Student: The target is a 4'-phosphopantetheinyl transferase domain-containing protein from Cyanobacteriota.

Target sequence: MTDKSWKFYNPTSDRTLTLVEVDSLPAIDEERYFTLAERNSFERGERRLQHLGGRLAAKQSILSYMPELSHQDVEIRRLPCGAPAVAFSPRGQITAADVGFGEWLLSISHTSRYAAAWAIGKHN

Starting nanobody: QVQLQESGGGLVQAGGSLRLSCAASGRTVRLLTVAWFRQTPGKEREFVAAIAWDDGRTLYADSVKGRLTISRGNAKNTVSLQMNVLKPDDTAVYYCAALVIPGDDIEYYWGQGTQVTVSS

Computed backbone of the complex, before any changes:
Amino acid sequence: MTDKSWKFYNPTSDRTLTLVEVDSLPAIDEERYFTLAERNSFERGERRLQHLGGRLAAKQSILSYMPELSHQDVEIRRLPCGAPAVAFSPRGQITAADVGFGEWLLSISHTSRYAAAWAIGKHN
Amino acid sequence: QVQLQESGGGLVQAGGSLRLSCAASGRTVRLLTVAWFRQTPGKEREFVAAIAWDDGRTLYADSVKGRLTISRGNAKNTVSLQMNVLKPDDTAVYYCAALVIPGDDIEYYWGQGTQVTVSS
């Protein structure tokens, strides 16, 4: 069952690029789609939905490479330099290693209408 | 309307260099991420290199690391792929792809491709 309160689409056939509609996010089930660490780190203020949407878009793109994983297996963090990075659950770490992914490039941005992420996984 | 246009392909001897360029034209746009892919006949497109426009971070396929360099180009909305120490295995059609912001929208485009041929 893929019933959900929010909307996204993949403009590319490989699904590595995800756009999330920002105005579909206020009713999102945050416990379903974000790890506890992510929920504890969400910014307050007027751009909260855009930042939440950016993380969600990145998770969708990463899951396109490993569709057996869930949103709880993929956590979007910020490096000390401010850039986005991915961390995996123990199950996610095993899956990523099995398919050969080591390094990721994440690009996250938003407009008033969309949050977008392009996730490119480098095979080792 | 936005278009991506590759240039700089051609025939080169093994060990030589080429510089590919990818330029976005049309409506006023802001680039987010640009990537190069390549394709030989009968195979799927292969990731080559990518650059995140805002922070300049790059990623390279292992097969090209140390030989190819992706960077922002000198002209507006342009990305370069410097290709050094070329090998016959680098022969392919090279495509750029870009994520762009035209106004309040986010769009994804492919270029038409440029042929790179590396002779022994």

Tutor: All the structures and outcomes we discuss are computed predictions, not laboratory measurements.

Student: Numbering each chain sequentially, the first step is T33V in the binder's CDR1. How does it fare?

Tutor: It ranks lower than the starting design. T33 hydrogen-bonds to target S107 and rests against target W118. Valine has a similar shape but no hydroxyl, and the variant has no reliable pose, so the cause is uncertain.

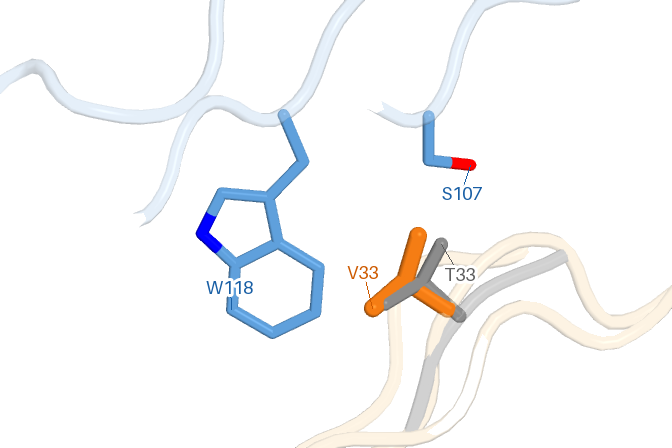
T33V overlaid on the earlier pose near target S107 and W118, with the old side chain gray, the new one orange and target residues blue. The close-ups each come from a single predicted structure, whose polar contacts are dashed; only those that persist from model to model count as bonds in the text.

Student: What about R57Y with L59I, both in CDR2?

Tutor: The pair underperforms in silico. R57 hydrogen-bonds to the backbone of target L106, while L59 lies against target L105 and I120. Tyrosine may not reproduce arginine's bond, and isoleucine branches closer to the backbone than leucine, but the variant cannot be placed with confidence and neither edit can be singled out.

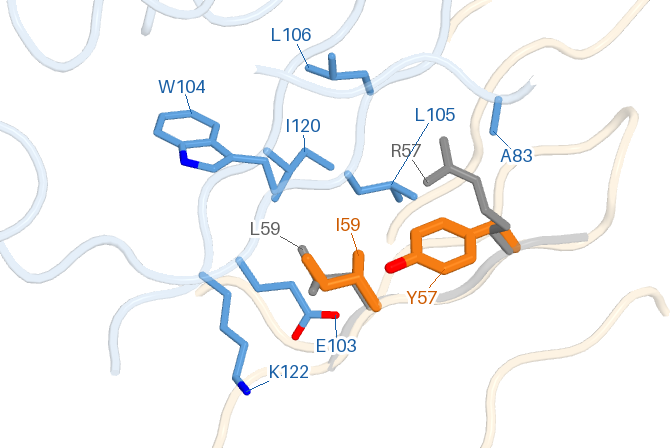
R57Y and L59I overlaid on the earlier pose, with target L105, L106 and I120.

Student: And R57L together with D105W in CDR3?

Tutor: They are predicted to diminish binding. Leucine's side chain cannot make R57's hydrogen bond, and tryptophan adds bulk where binder D105 only grazes target T111, R113 and Y114. Either could matter, as no trustworthy pose emerges.

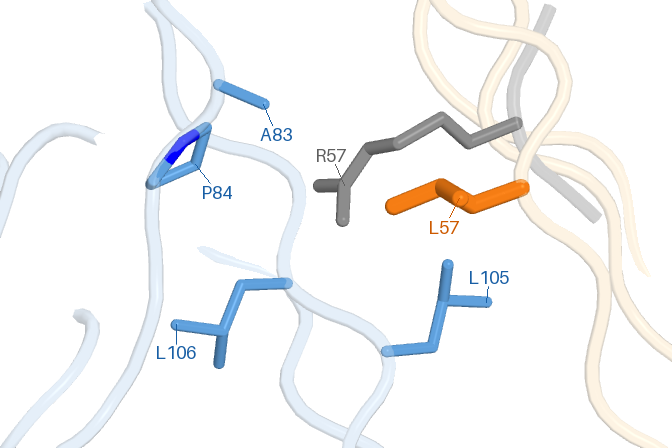
R57L beside target A83, P84, L105 and L106.

Student: Suppose R57L comes with A35W in CDR1.

Tutor: That also ranks lower, with an uncertain placement. The small A35 touches target W118, so a second large ring might crowd that spot, though losing the arginine could equally be responsible.

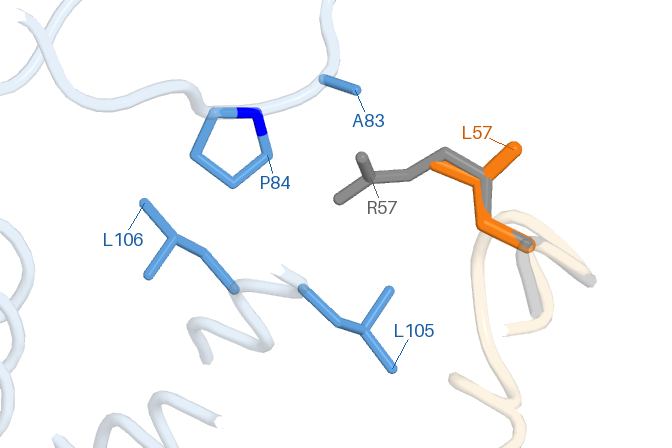
R57L overlaid on the earlier pose, with target A83, P84, L105 and L106.

Student: How do A35L and L59I do together?

Tutor: They underperform in silico. Both positions stay hydrophobic, where the original residues meet target W118, L105 and I120. That suggests shape matters as well as greasiness, although there is no dependable pose to show how.

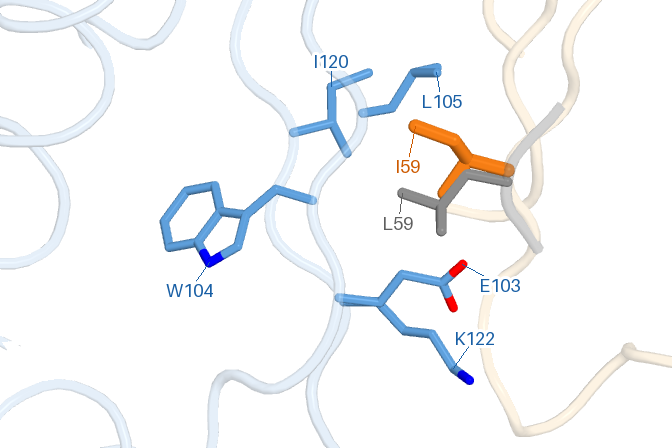
L59I overlaid on the earlier pose, with target L105, I120 and K122.

Student: What does V34W do in CDR1?

Tutor: The ranking is essentially unchanged. V34 only brushes target W118, and the tryptophan finds no consistent contact. This side chain probably points away from the interface, and the starting design remains the running best.

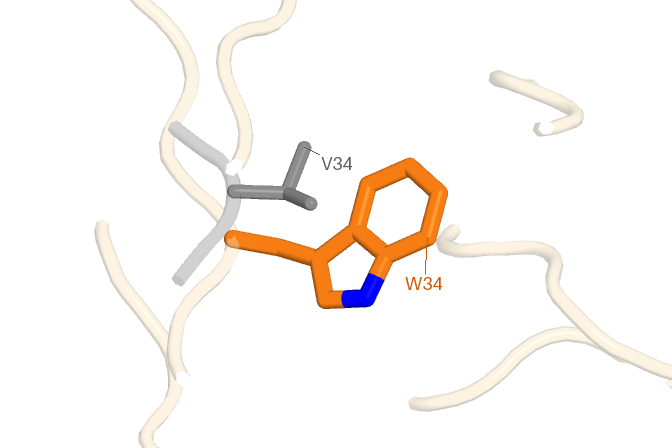
V34W, with no target residue close enough to be drawn.

Student: Back at binder position 33, what about T33A?

Tutor: It ranks about level and is not kept. Alanine still touches target W118 but gives up the side-chain bond to S107. Elsewhere, the backbone of binder L32 bonds to target S107, and binder A52 and D55 meet target L105 and A83 respectively, while binder D104 loses its backbone bond to target T111. The hydroxyl thus seems dispensable, so its loss alone cannot explain T33V.

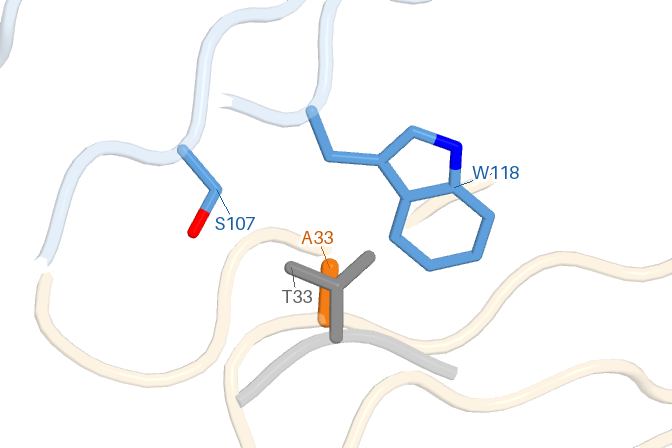
T33A beside target S107 and W118.

Student: The next step combines L59H with D104S in CDR3.

Tutor: Predicted binding diminishes. Histidine puts a polar ring where leucine meets target L105 and I120. Serine shortens and neutralizes D104, which hydrogen-bonds to target T111 and S112. Both are plausible costs, but the new contacts cannot be read reliably.

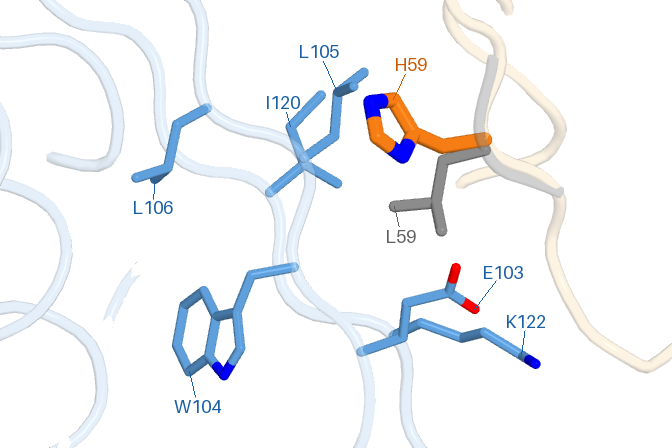
L59H overlaid on the earlier pose, with target E103, L105, I120 and K122.

Student: And L99I in CDR3?

Tutor: It performs about the same in silico and is not carried forward. Isoleucine leans on target L17 and W118 just as leucine does, so this spot seems indifferent to the branching.

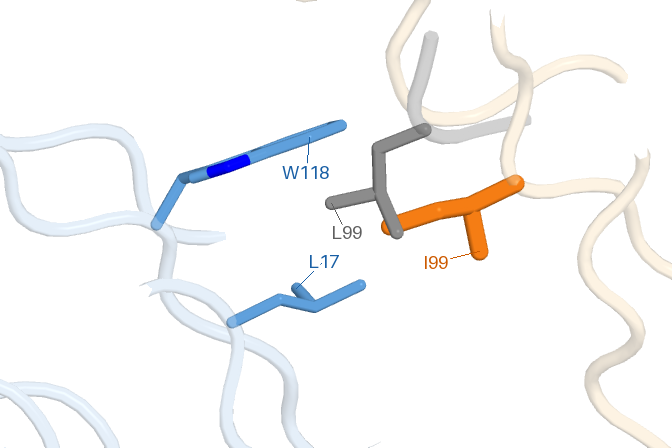
L99I beside target L17 and W118.

Student: What happens with T33R plus Y108Q in CDR3?

Tutor: The design ranks lower. Arginine brings a long, charged chain to the spot by target S107 and W118, while glutamine removes the ring that lies on target T12 and L17. Either might spoil nonpolar packing, but no convincing pose is available to tell.

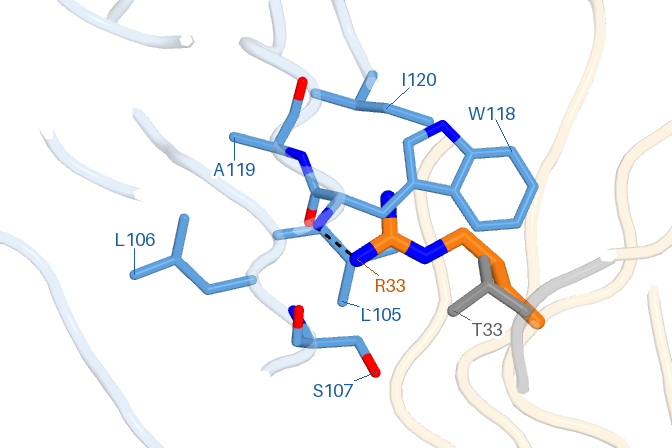
T33R among target L105, S107, W118 and I120.

Student: How about T33I with L99G?

Tutor: This pair outperforms the starting design in silico and becomes the running best. I33 trades threonine's hydrogen bond for broader packing across target L105, S107, W118 and I120, a mostly hydrophobic patch. G99 loses leucine's contact with target L17 and scarcely reaches W118.

The binder also shifts. Its R30 bonds to target S109, its L32 backbone bonds to target S107, and its A52 meets target L105, while its I101 leaves target T111. Removing bulk may let I33 settle in, but this step cannot divide the credit.

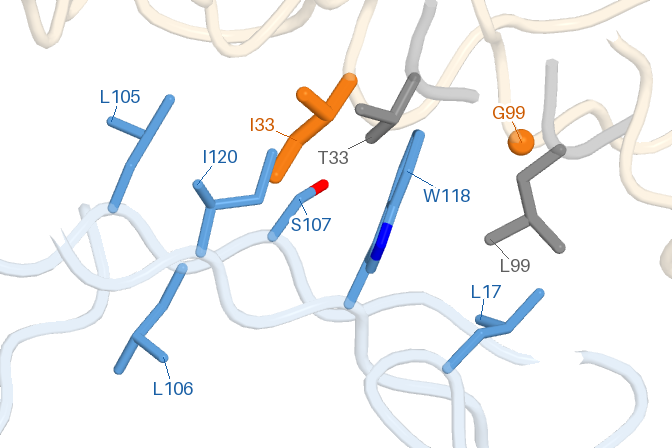
T33I and L99G with target L17, L105, S107, W118 and I120.

Student: What if G99L restores the leucine while I33 stays?

Tutor: That ranks lower than the running best. Leucine regains target L17 and W118, and binder I106 picks up target S109 and H110. However, I33 loses target I120, the bonds from binder R30 and L32 disappear, and binder K65 sits near the like-charged target K122. So glycine contributes when I33 is present, probably by leaving room for the shifted pose.

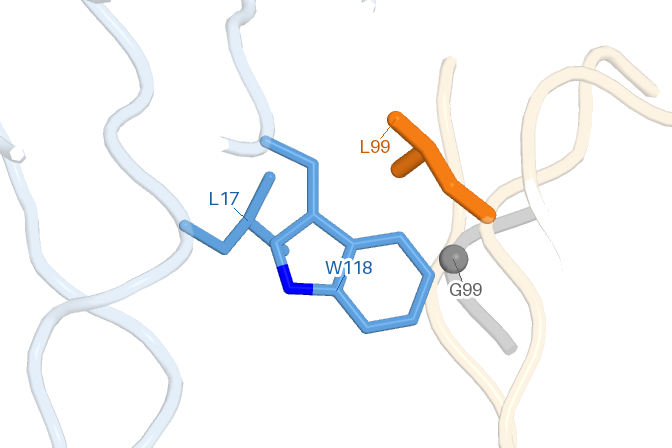
G99L beside target L17 and W118.

Student: With I33 and G99 kept, what does R57S do?

Tutor: It is predicted to diminish binding sharply. In the running best, R57 lies along target A83 and L105 and hydrogen-bonds to the backbones of target P84 and L106. Serine is presumably too short for either job, and the variant has no credible placement.

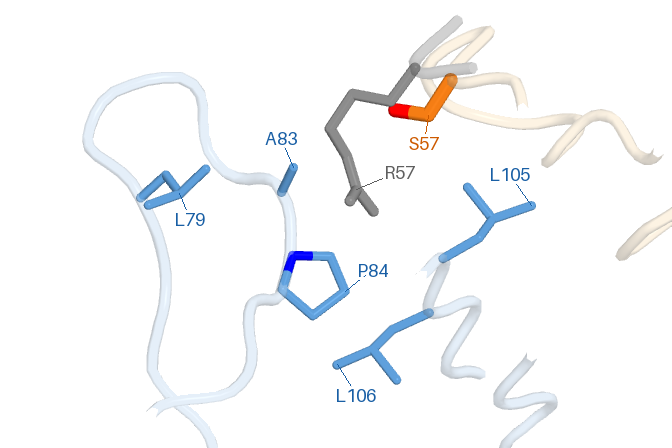
R57S with target L79, A83, P84, L105 and L106.

Student: And L59E?

Tutor: It ranks far lower. L59 nestles among target E103, L105, I120 and K122. Glutamate could in principle pair with the lysine, but it would also put a negative charge beside target E103 and two hydrophobic residues. That mismatch is an inference, since the pose is unresolved.

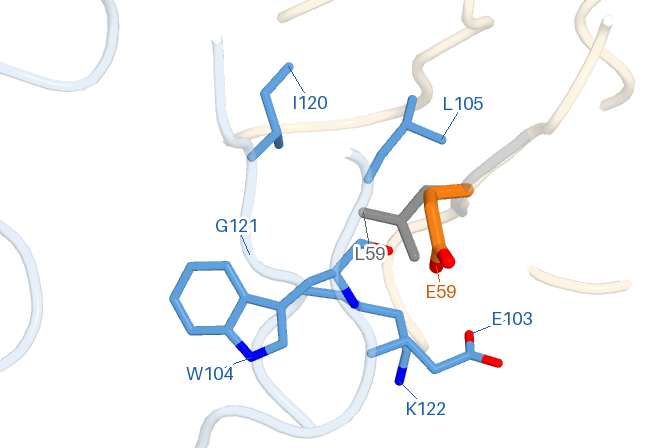
L59E overlaid on the earlier pose, with target E103, L105, I120 and K122.

Student: What about L59I by itself?

Tutor: It underperforms the running best in silico. Isoleucine keeps target L105 and K122 but loses E103 and I120. Binder I33 also loses target I120, and binder K65 again approaches target K122. Even an isomer falls short, which suggests that leucine's particular shape suits this site.

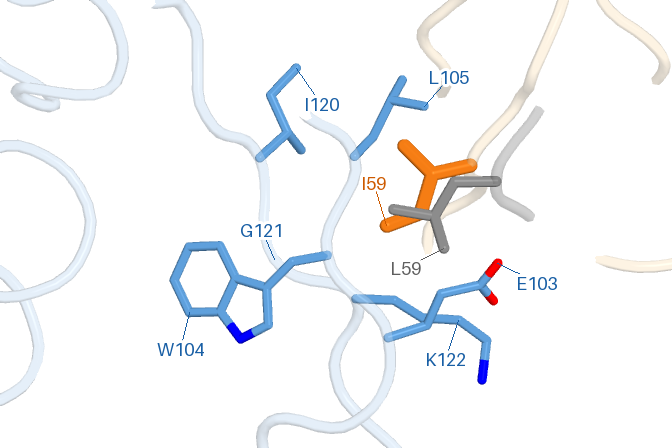
L59I among target E103, L105, I120 and K122.

Student: How does E107G in CDR3 fare?

Tutor: It is predicted to boost binding greatly and becomes the running best. E107 has no lasting contact with the target, whereas G107 hydrogen-bonds through its backbone to target W118. Binder L32 and I106 now also press on that tryptophan, and binder F47 reaches target K122. In exchange, binder R30 and L32 let go of target S109, and binder L59 of target I120. Glycine's flexibility, or the removal of the charge, may let the loop close around target W118.

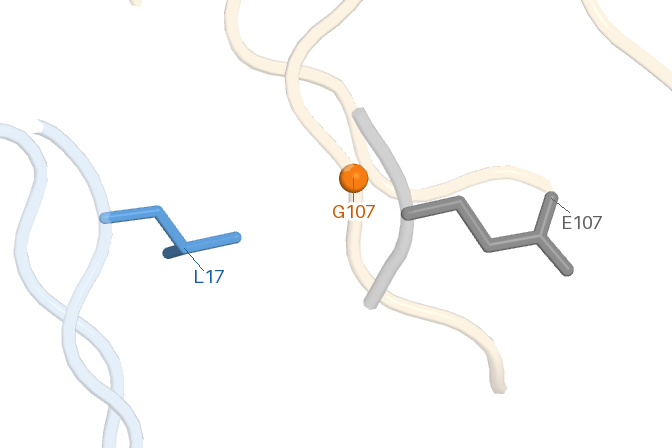
E107G with target L17.

Student: Which design is best overall?

Tutor: The one carrying T33I, L99G and E107G. It ranks far higher than the start, and its interface is predicted with confidence.

Final sequence: QVQLQESGGGLVQAGGSLRLSCAASGRTVRLLIVAWFRQTPGKEREFVAAIAWDDGRTLYADSVKGRLTISRGNAKNTVSLQMNVLKPDDTAVYYCAAGVIPGDDIGYYWGQGTQVTVSS

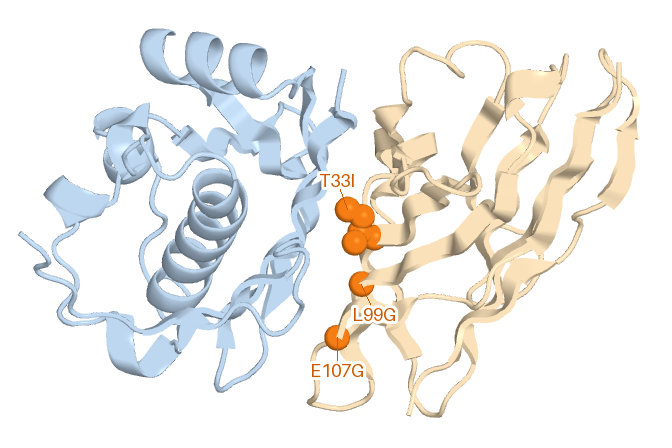
The whole final complex, with the target pale blue, the binder pale orange and side chains that differ from the start as orange spheres.

Student: So what does this target want from a binder?

Tutor: The predictions favor hydrophobic cover over the target's strands, centered on W118 and extending to L17, L105 and I120. Binder L32, I33, I106 and Y108 all gather on that tryptophan, while framework F47 covers target I120 and K122. Glycine is favored at binder position 99, alongside I33, and at 107, apparently because room and flexibility let neighboring residues fit.

In CDR2, the predictions favor arginine at 57, for its reach and its bond to the target backbone, and leucine at 59. Binder D62 adds a salt bridge to target K122, though no edit tests it.

They disfavor serine at 57, glutamate or isoleucine at 59, valine at 33, and leucine at 99 once I33 is present. Bulk at 35, arginine at 33 and replacing Y108 are also suspect, but those edits appear only in pairs, so their separate effects are unknown.